# Substitutions in a minibinder against ribosomal protein uL14c

The target was uL14c, a protein of the large subunit of the chloroplast ribosome in flowering plants (Mesangiospermae).

Target sequence: MIQSQTHLNVADNSGARELMCIRIIGTSNRRYAHIGDVIIAVIKEAVPNSPLERSEVIRAVIVRTSKELKRDNGMIIRYDDNAAVVIDQEGNPKGTRIFGAIARELRQLNFTKIVSLAPEVL

Starting binder, 89 residues: SVRKAKKVLLSTARLALQEDDKEDVRVILRRLRKLVRKYAREYRKSKRMKRILKQTRKIIRLFVKYIYSNRGKYYKRKIRKEIKKLKKL

The predicted pose of the binder on its target:
Amino acid sequence: MIQSQTHLNVADNSGARELMCIRIIGTSNRRYAHIGDVIIAVIKEAVPNSPLERSEVIRAVIVRTSKELKRDNGMIIRYDDNAAVVIDQEGNPKGTRIFGAIARELRQLNFTKIVSLAPEVL
Amino acid sequence: SVRKAKKVLLSTARLALQEDDKEDVRVILRRLRKLVRKYAREYRKSKRMKRILKQTRKIIRLFVKYIYSNRGKYYKRKIRKEIKKLKKL
Repeated sequence: MIQSQTHLNVADNSGARELMCIRIIGTSNRRYAHIGDVIIAVIKEAVPNSPLERSEVIRAVIVRTSKELKRDNGMIIRYDDNAAVVIDQEGNPKGTRIFGAIARELRQLNFTKIVSLAPEVL
Repeated sequence: SVRKAKKVLLSTARLALQEDDKEDVRVILRRLRKLVRKYAREYRKSKRMKRILKQTRKIIRLFVKYIYSNRGKYYKRKIRKEIKKLKKL
């Protein structure tokens, strides 16, 4: 489950490696973030010489969650980790490449550029 | 370094400016205040950092006025101007 202080892997090449969630955008009382939610997060680890820095606060979208997801066809899916992609204000990824699988629900939620960059959409 | 710290302060202030939900702004401001305290201690001997933090505190005061005001567009315009000044330091 993803909530405030949850640590997340970064699924892109933006330069951030690890995030900590501090706020779920768009609701004042939501306890948990789900696939497609946008969060405010702090960079806890970054690649050296990256345009992104430790302690920098950024916007990110949840692309994987270890919580079970039930789909309309009755299938249940869960991912191996909690992961996010760093985005700008318009929802576009800051990186140029996505690593690993991402949830196909992101297409329905209009994260089409992120989906197009992903090697696998499950 | 002072340059990297300024970058972090700028990016945090800009993120707060992008948000319309006042609770989201408040959460980001709490982080910005933490950074100001951290850098005030870490760079206590830097004249440049003192100027940067003074400008950042001015921006924080404007965000507080934004949170408690019906004049959101007015305060966002003022904040945008002060962020430009921070960038030049």

The target site comprised strands bearing Ile22, Ile40, Val42 and Val57 alongside polar Arg23, Ser55, Glu56 and Arg59, with loops contributing Ile25, Pro51, Glu53 and Gln89. The binder met it with its first two helices and their connecting loop. All structures and effects on binding reported here came from computation, not experiment.

## 1. Position 38

The first design had threonine in place of Lys38, a helix 2 residue that grazed target Ser55. Predicted affinity was essentially unchanged, and the starting binder remained the running best. Thr38 made no lasting contact, suggesting that the lysine contributed little.

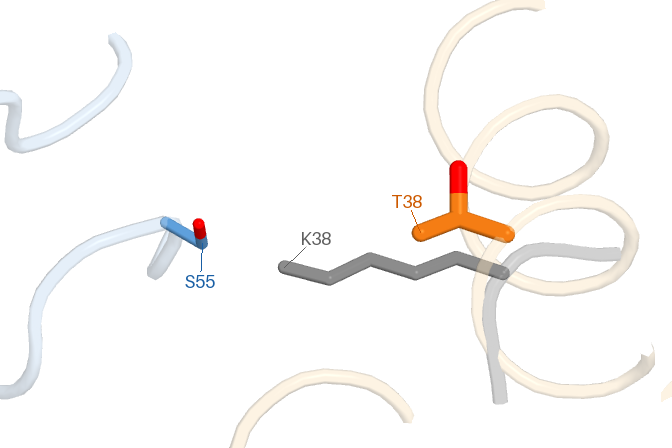
Threonine (orange) in place of Lys38 (gray), with target Ser55 (blue). Dashes in these pictures mark polar contacts in a single prediction; the text follows the consensus of the predictions, so the two can differ.

## 2. Positions 18 and 19

This design had asparagine in place of Gln18 in helix 1 and arginine in place of Glu19 in the loop. Gln18 had hydrogen-bonded to target Arg59 and touched target Gln89, while Glu19 formed a salt bridge with the same arginine. The design came out far behind in the prediction and was dropped. It could not be placed reliably on the target, possibly because Arg19 turned an attraction into a repulsion, although neither substitution was tested alone.

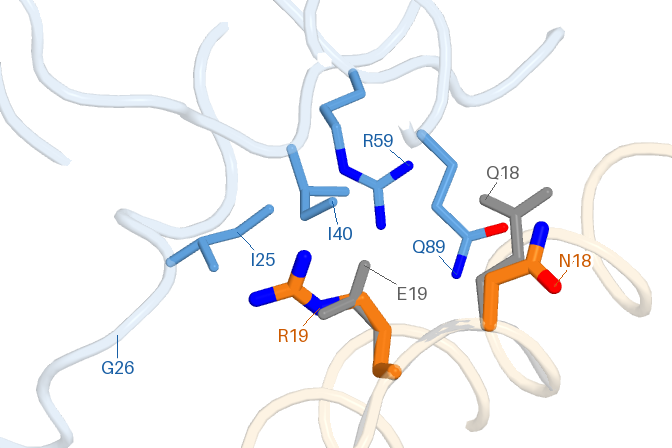
Asparagine and arginine in place of Gln18 and Glu19, overlaid on the earlier pose near target Arg59 and Gln89.

## 3. Positions 11 and 24

Proline in place of Ser11 (helix 1) accompanied glutamine in place of Asp24 (helix 2). The serine had hydrogen-bonded to target Glu56, and the aspartate had paired with target Arg23. Predicted affinity fell sharply, and neither was kept. No dependable binding arrangement emerged. Lost polar contacts or a proline-distorted helix could have been responsible.

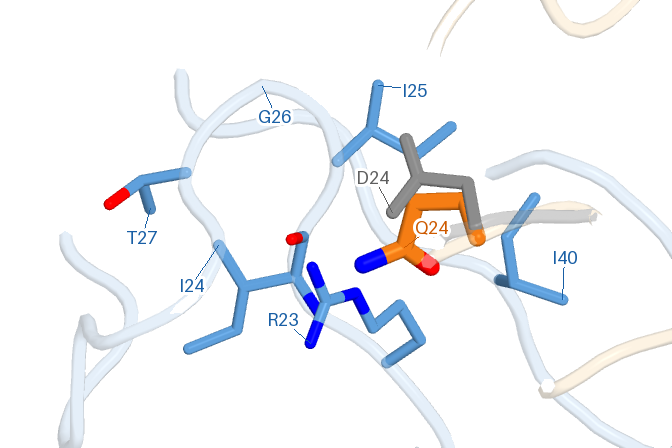
Glutamine in place of Asp24, overlaid on the earlier pose near target Arg23, Ile25 and Ile40.

## 4. Position 11

Valine in place of Ser11 altered only the hydrogen-bond partner of target Glu56. The substitution was computed to be strongly unfavorable and was discarded. The binder's placement was again uncertain, suggesting that this position needed serine's hydroxyl, its small size, or both.

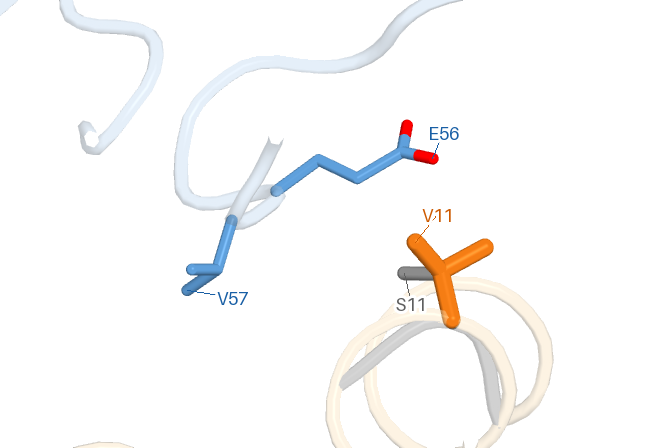
Valine in place of Ser11, overlaid on the earlier pose near target Glu56 and Val57.

## 5. Positions 18 and 31

Glutamate in place of Gln18, a neighbor of target Arg59 and Gln89, was combined with glutamine in place of Arg31, which lay against target Val42 and Val57 from helix 2. The design outperformed the start in silico and became the running best. Glu18 formed a salt bridge with target Arg59 and, through its backbone, a hydrogen bond to target Gln89. Gln31 still touched target Val42. Removing a charge from that hydrophobic patch may have helped, but the two effects were not separated.

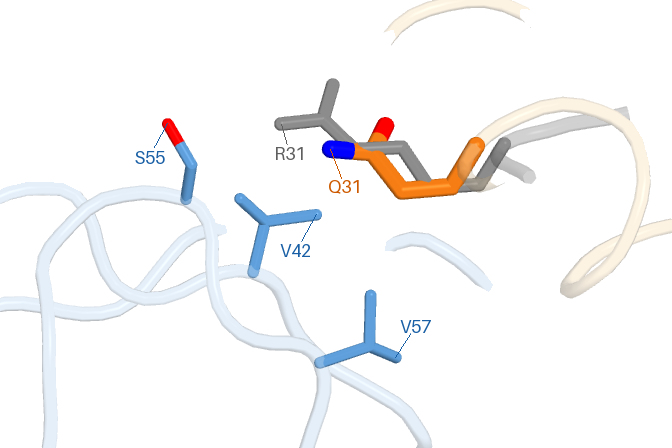
Glutamine in place of Arg31, with target Val42, Ser55 and Val57.

## 6. Positions 20 and 28

Here the binder carried glutamate in place of Asp20, a loop residue without stable target contact, and leucine in place of Ile28, which rested on target Ile40 from helix 2. It was expected to be a weaker binder and was set aside. Leu28 kept that contact, but binder Thr12 and Gln31 lost theirs with target Val57 and Val42, respectively. Leucine's different branching may have disturbed nearby packing, though Glu20 could also have mattered.

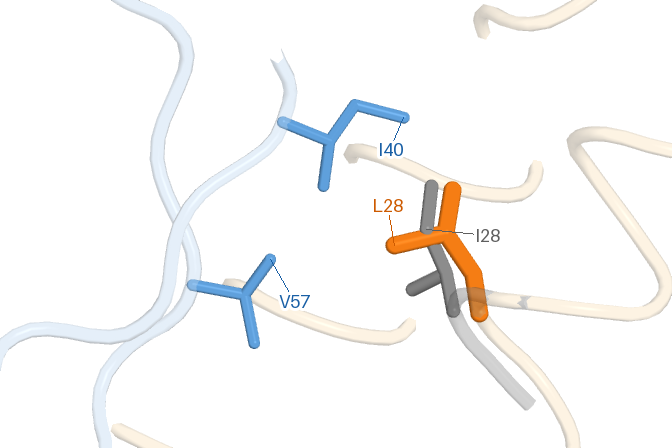
Leucine in place of Ile28, with target Ile40 and Val57.

## 7. Position 15

Valine in place of Leu15 shortened a helix 1 side chain that contacted target Ile40, Val57, Ile58 and Arg59. Predicted affinity rose, and the substitution was carried forward. Val15 packed only against target Val57, and binder Lys38 lost a hydrogen bond to target Ser55. These reduced contacts did not explain the gain.

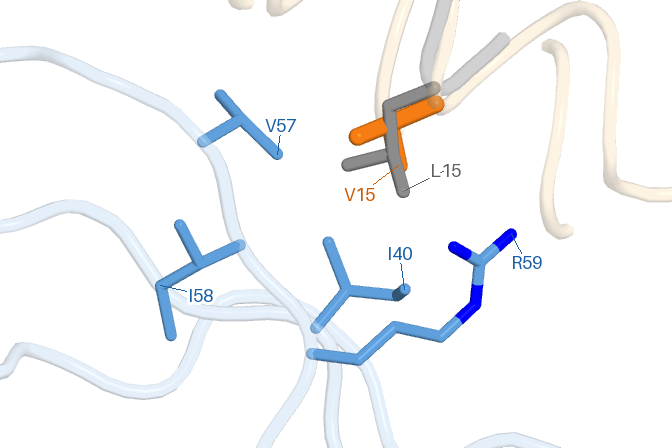
Valine in place of Leu15, with target Ile40, Val57, Ile58 and Arg59.

## 8. Position 35

The next design had asparagine in place of Leu35, a helix 2 residue that scarcely reached target Ser55. It came out ahead in the prediction and became the running best. Asn35 hydrogen-bonded to that serine's backbone and binder Lys38 regained its bond, although binder Lys7 and Asp24 lost some packing. An amide probably suited this polar strand better than a hydrocarbon did.

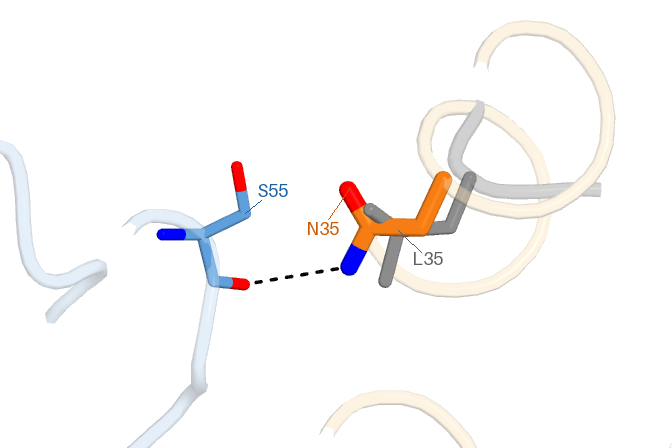
Asparagine in place of Leu35, with target Ser55.

## 9. Positions 24 and 42

Helix 2 received threonine in place of Asp24, the salt-bridge partner of target Arg23, and arginine in place of Glu42, which had no persistent target contact. The pair was computed to be favorable, and both were retained. Thr24 hydrogen-bonded to target Arg23 and packed against it and target Ile25. Its combination of hydroxyl and methyl groups was a plausible cause, though Arg42, still out of contact, might have acted indirectly.

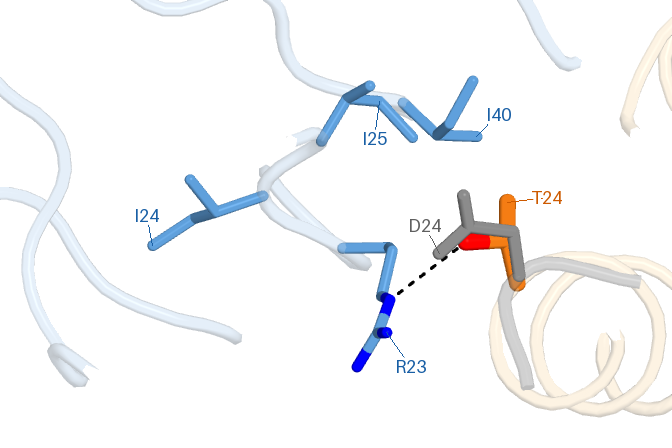
Threonine in place of Asp24, with target Arg23, Ile25 and Ile40.

## 10. Position 12

Asparagine in place of Thr12 changed a helix 1 residue lying against target Val57. The prediction stayed about level, so the running best stood. Asn12 hydrogen-bonded to the backbone of target Ser55 and Val57, but binder Asn35 lost its own bond to that serine, perhaps offsetting the benefit.

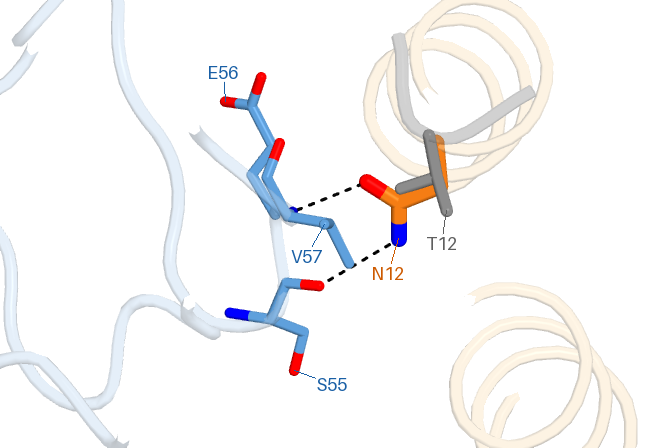
Asparagine in place of Thr12, with target Ser55, Glu56 and Val57.

## 11. Positions 18 and 39

Glutamine in place of Glu18, the charged partner of target Arg59, came with phenylalanine in place of Tyr39, which brushed target Ser55 from helix 2. Predicted affinity hardly moved, and neither was adopted. Gln18 hydrogen-bonded to the arginine, while Phe39 had no regular contact. A neutral partner apparently sufficed at position 18.

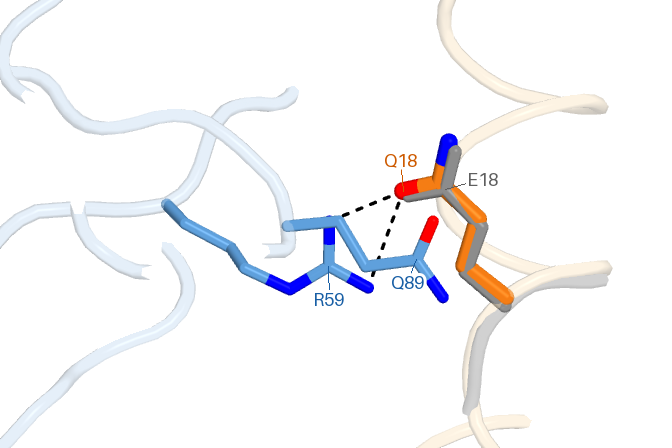
Glutamine in place of Glu18, with target Arg59 and Gln89.

## 12. Positions 18 and 27

Glutamine in place of Glu18 was next paired with alanine in place of Val27, a helix 2 residue seated on target Ile22 and Arg23. The design roughly matched the running best in silico and was not kept. Gln18 touched only target Gln89, and Ala27 barely reached the valine's partners. Neither the salt bridge nor the valine's bulk appeared essential.

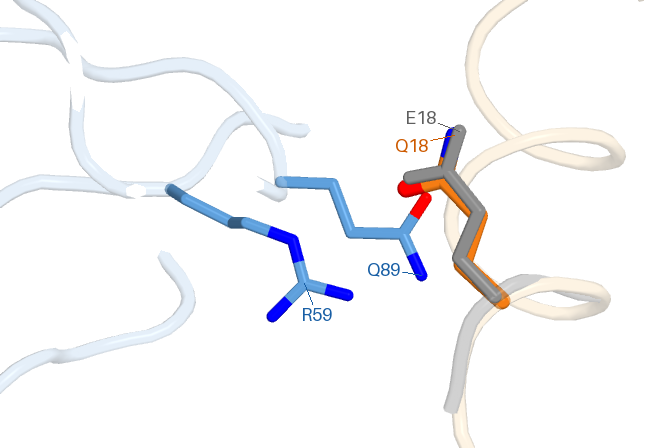
Glutamine in place of Glu18, shown beside target Arg59 and Gln89.

## 13. Positions 7 and 38

This design had arginine in place of Lys7 and alanine in place of Lys38. Lys7, in helix 1, had touched target Glu53 and hydrogen-bonded to the backbone of target Pro51, while Lys38 bonded to target Ser55. The pair was computed to be about neutral, leaving the running best unchanged. Arg7 bonded to the backbone of target Ser50 and formed a salt bridge with target Glu53, whereas Ala38 lost contact. The effects may have been small or may have cancelled.

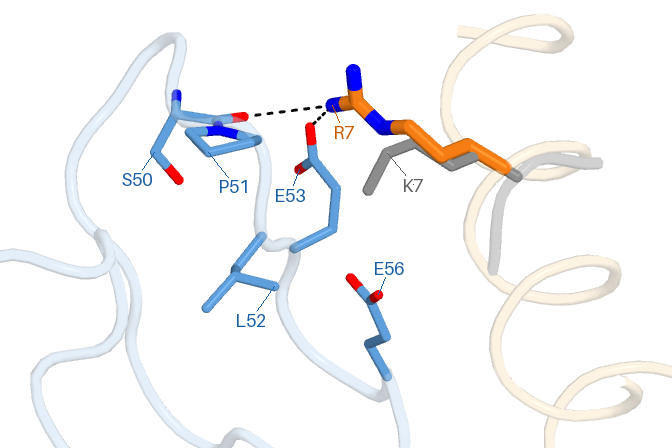
Arginine in place of Lys7, with target Ser50, Pro51 and Glu53.

## 14. Positions 18 and 23

Aspartate stood in place of both Glu18, which paired with target Arg59, and Glu23, which leaned on target Arg23 from helix 2. Predicted affinity was similar, and the glutamates stayed. Asp18 preserved the salt bridge, while Asp23 only skimmed its arginine, suggesting that length mattered little at these positions.

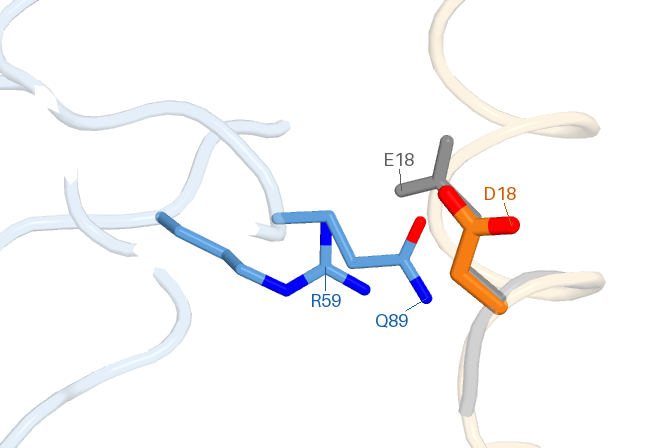
Aspartate in place of Glu18, with target Arg59 and Gln89.

## 15. Position 38

Glutamate in place of Lys38 reversed the charge of a residue hydrogen-bonded to target Ser55. The design came out about even in the prediction and was not adopted. Like threonine and alanine before it, glutamate made no sustained contact, implying that the bond was dispensable.

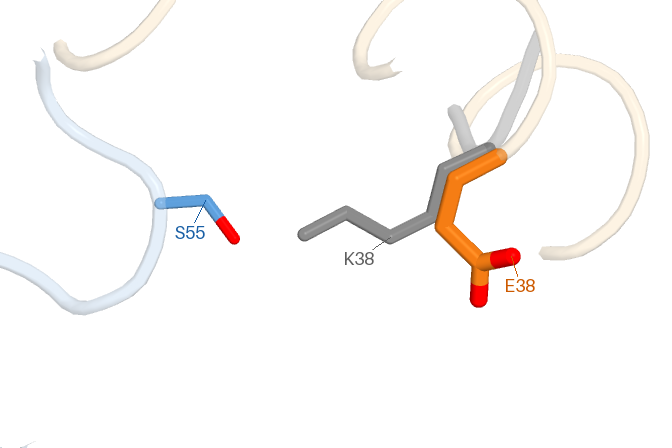
Glutamate in place of Lys38, with target Ser55.

## 16. Positions 12 and 18

Tryptophan in place of Thr12, which touched target Val57, was combined with lysine in place of Glu18, which paired with target Arg59. The design underperformed in silico by a wide margin and was rejected. Trp12 reached target Ile22, Val42 and Val57, but Lys18 lost contact with the arginine, and binder Ser11 lost its hydrogen bond to target Glu56. Charge repulsion, displacement of helix 1 by the large ring, or both may have outweighed the added packing.

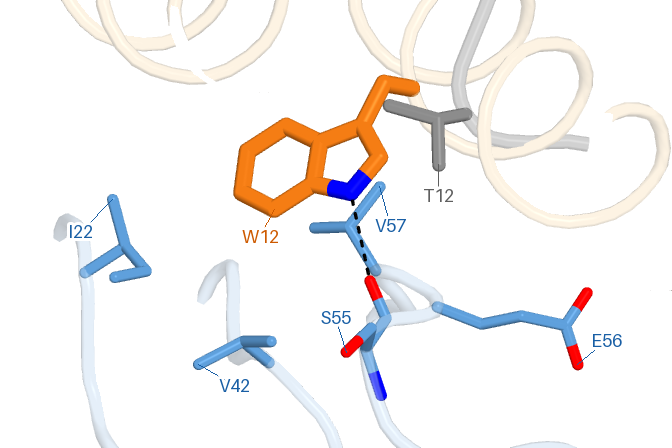
Tryptophan in place of Thr12, with target Ile22, Val42, Glu56 and Val57.

## The overall best and what the target favored

Design 9 was the overall best and was expected to be a much stronger binder than the start. It had acquired Val15, Glu18, Thr24, Gln31, Asn35 and Arg42.

Final sequence: SVRKAKKVLLSTARVALEEDDKETVRVILRQLRKNVRKYARRYRKSKRMKRILKQTRKIIRLFVKYIYSNRGKYYKRKIRKEIKKLKKL

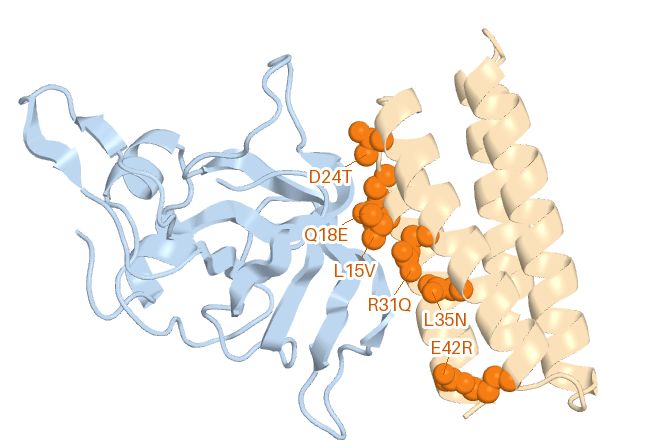
The final complex, with the target pale blue, the binder pale orange and side chains that differ from the start as orange spheres.

The predictions favored modestly sized side chains over the target's hydrophobic strands, which binder Thr12, Val15, Ile28 and Gln31 covered. Valine was preferred to leucine at position 15, whereas the evidence for Ile28 and Gln31 came from paired substitutions.

Around that patch, the predictions favored matched polar groups: binder Ser11 for target Glu56, binder Asn35 for the backbone of target Ser55, and probably binder Thr24 for target Arg23 and Ile25. Near target Arg59, they supported keeping Glu19, with an acid or glutamine at position 18. Binder position 38 was permissive, and positions 7, 23, 27 and 39 tolerated the conservative changes tried in pairs.

The clearest thing to avoid, by prediction, was replacing Ser11 with a nonpolar residue. Positive charge at positions 18 or 19 and tryptophan at position 12 also appeared only in designs with much lower predicted affinity, although none was tested alone.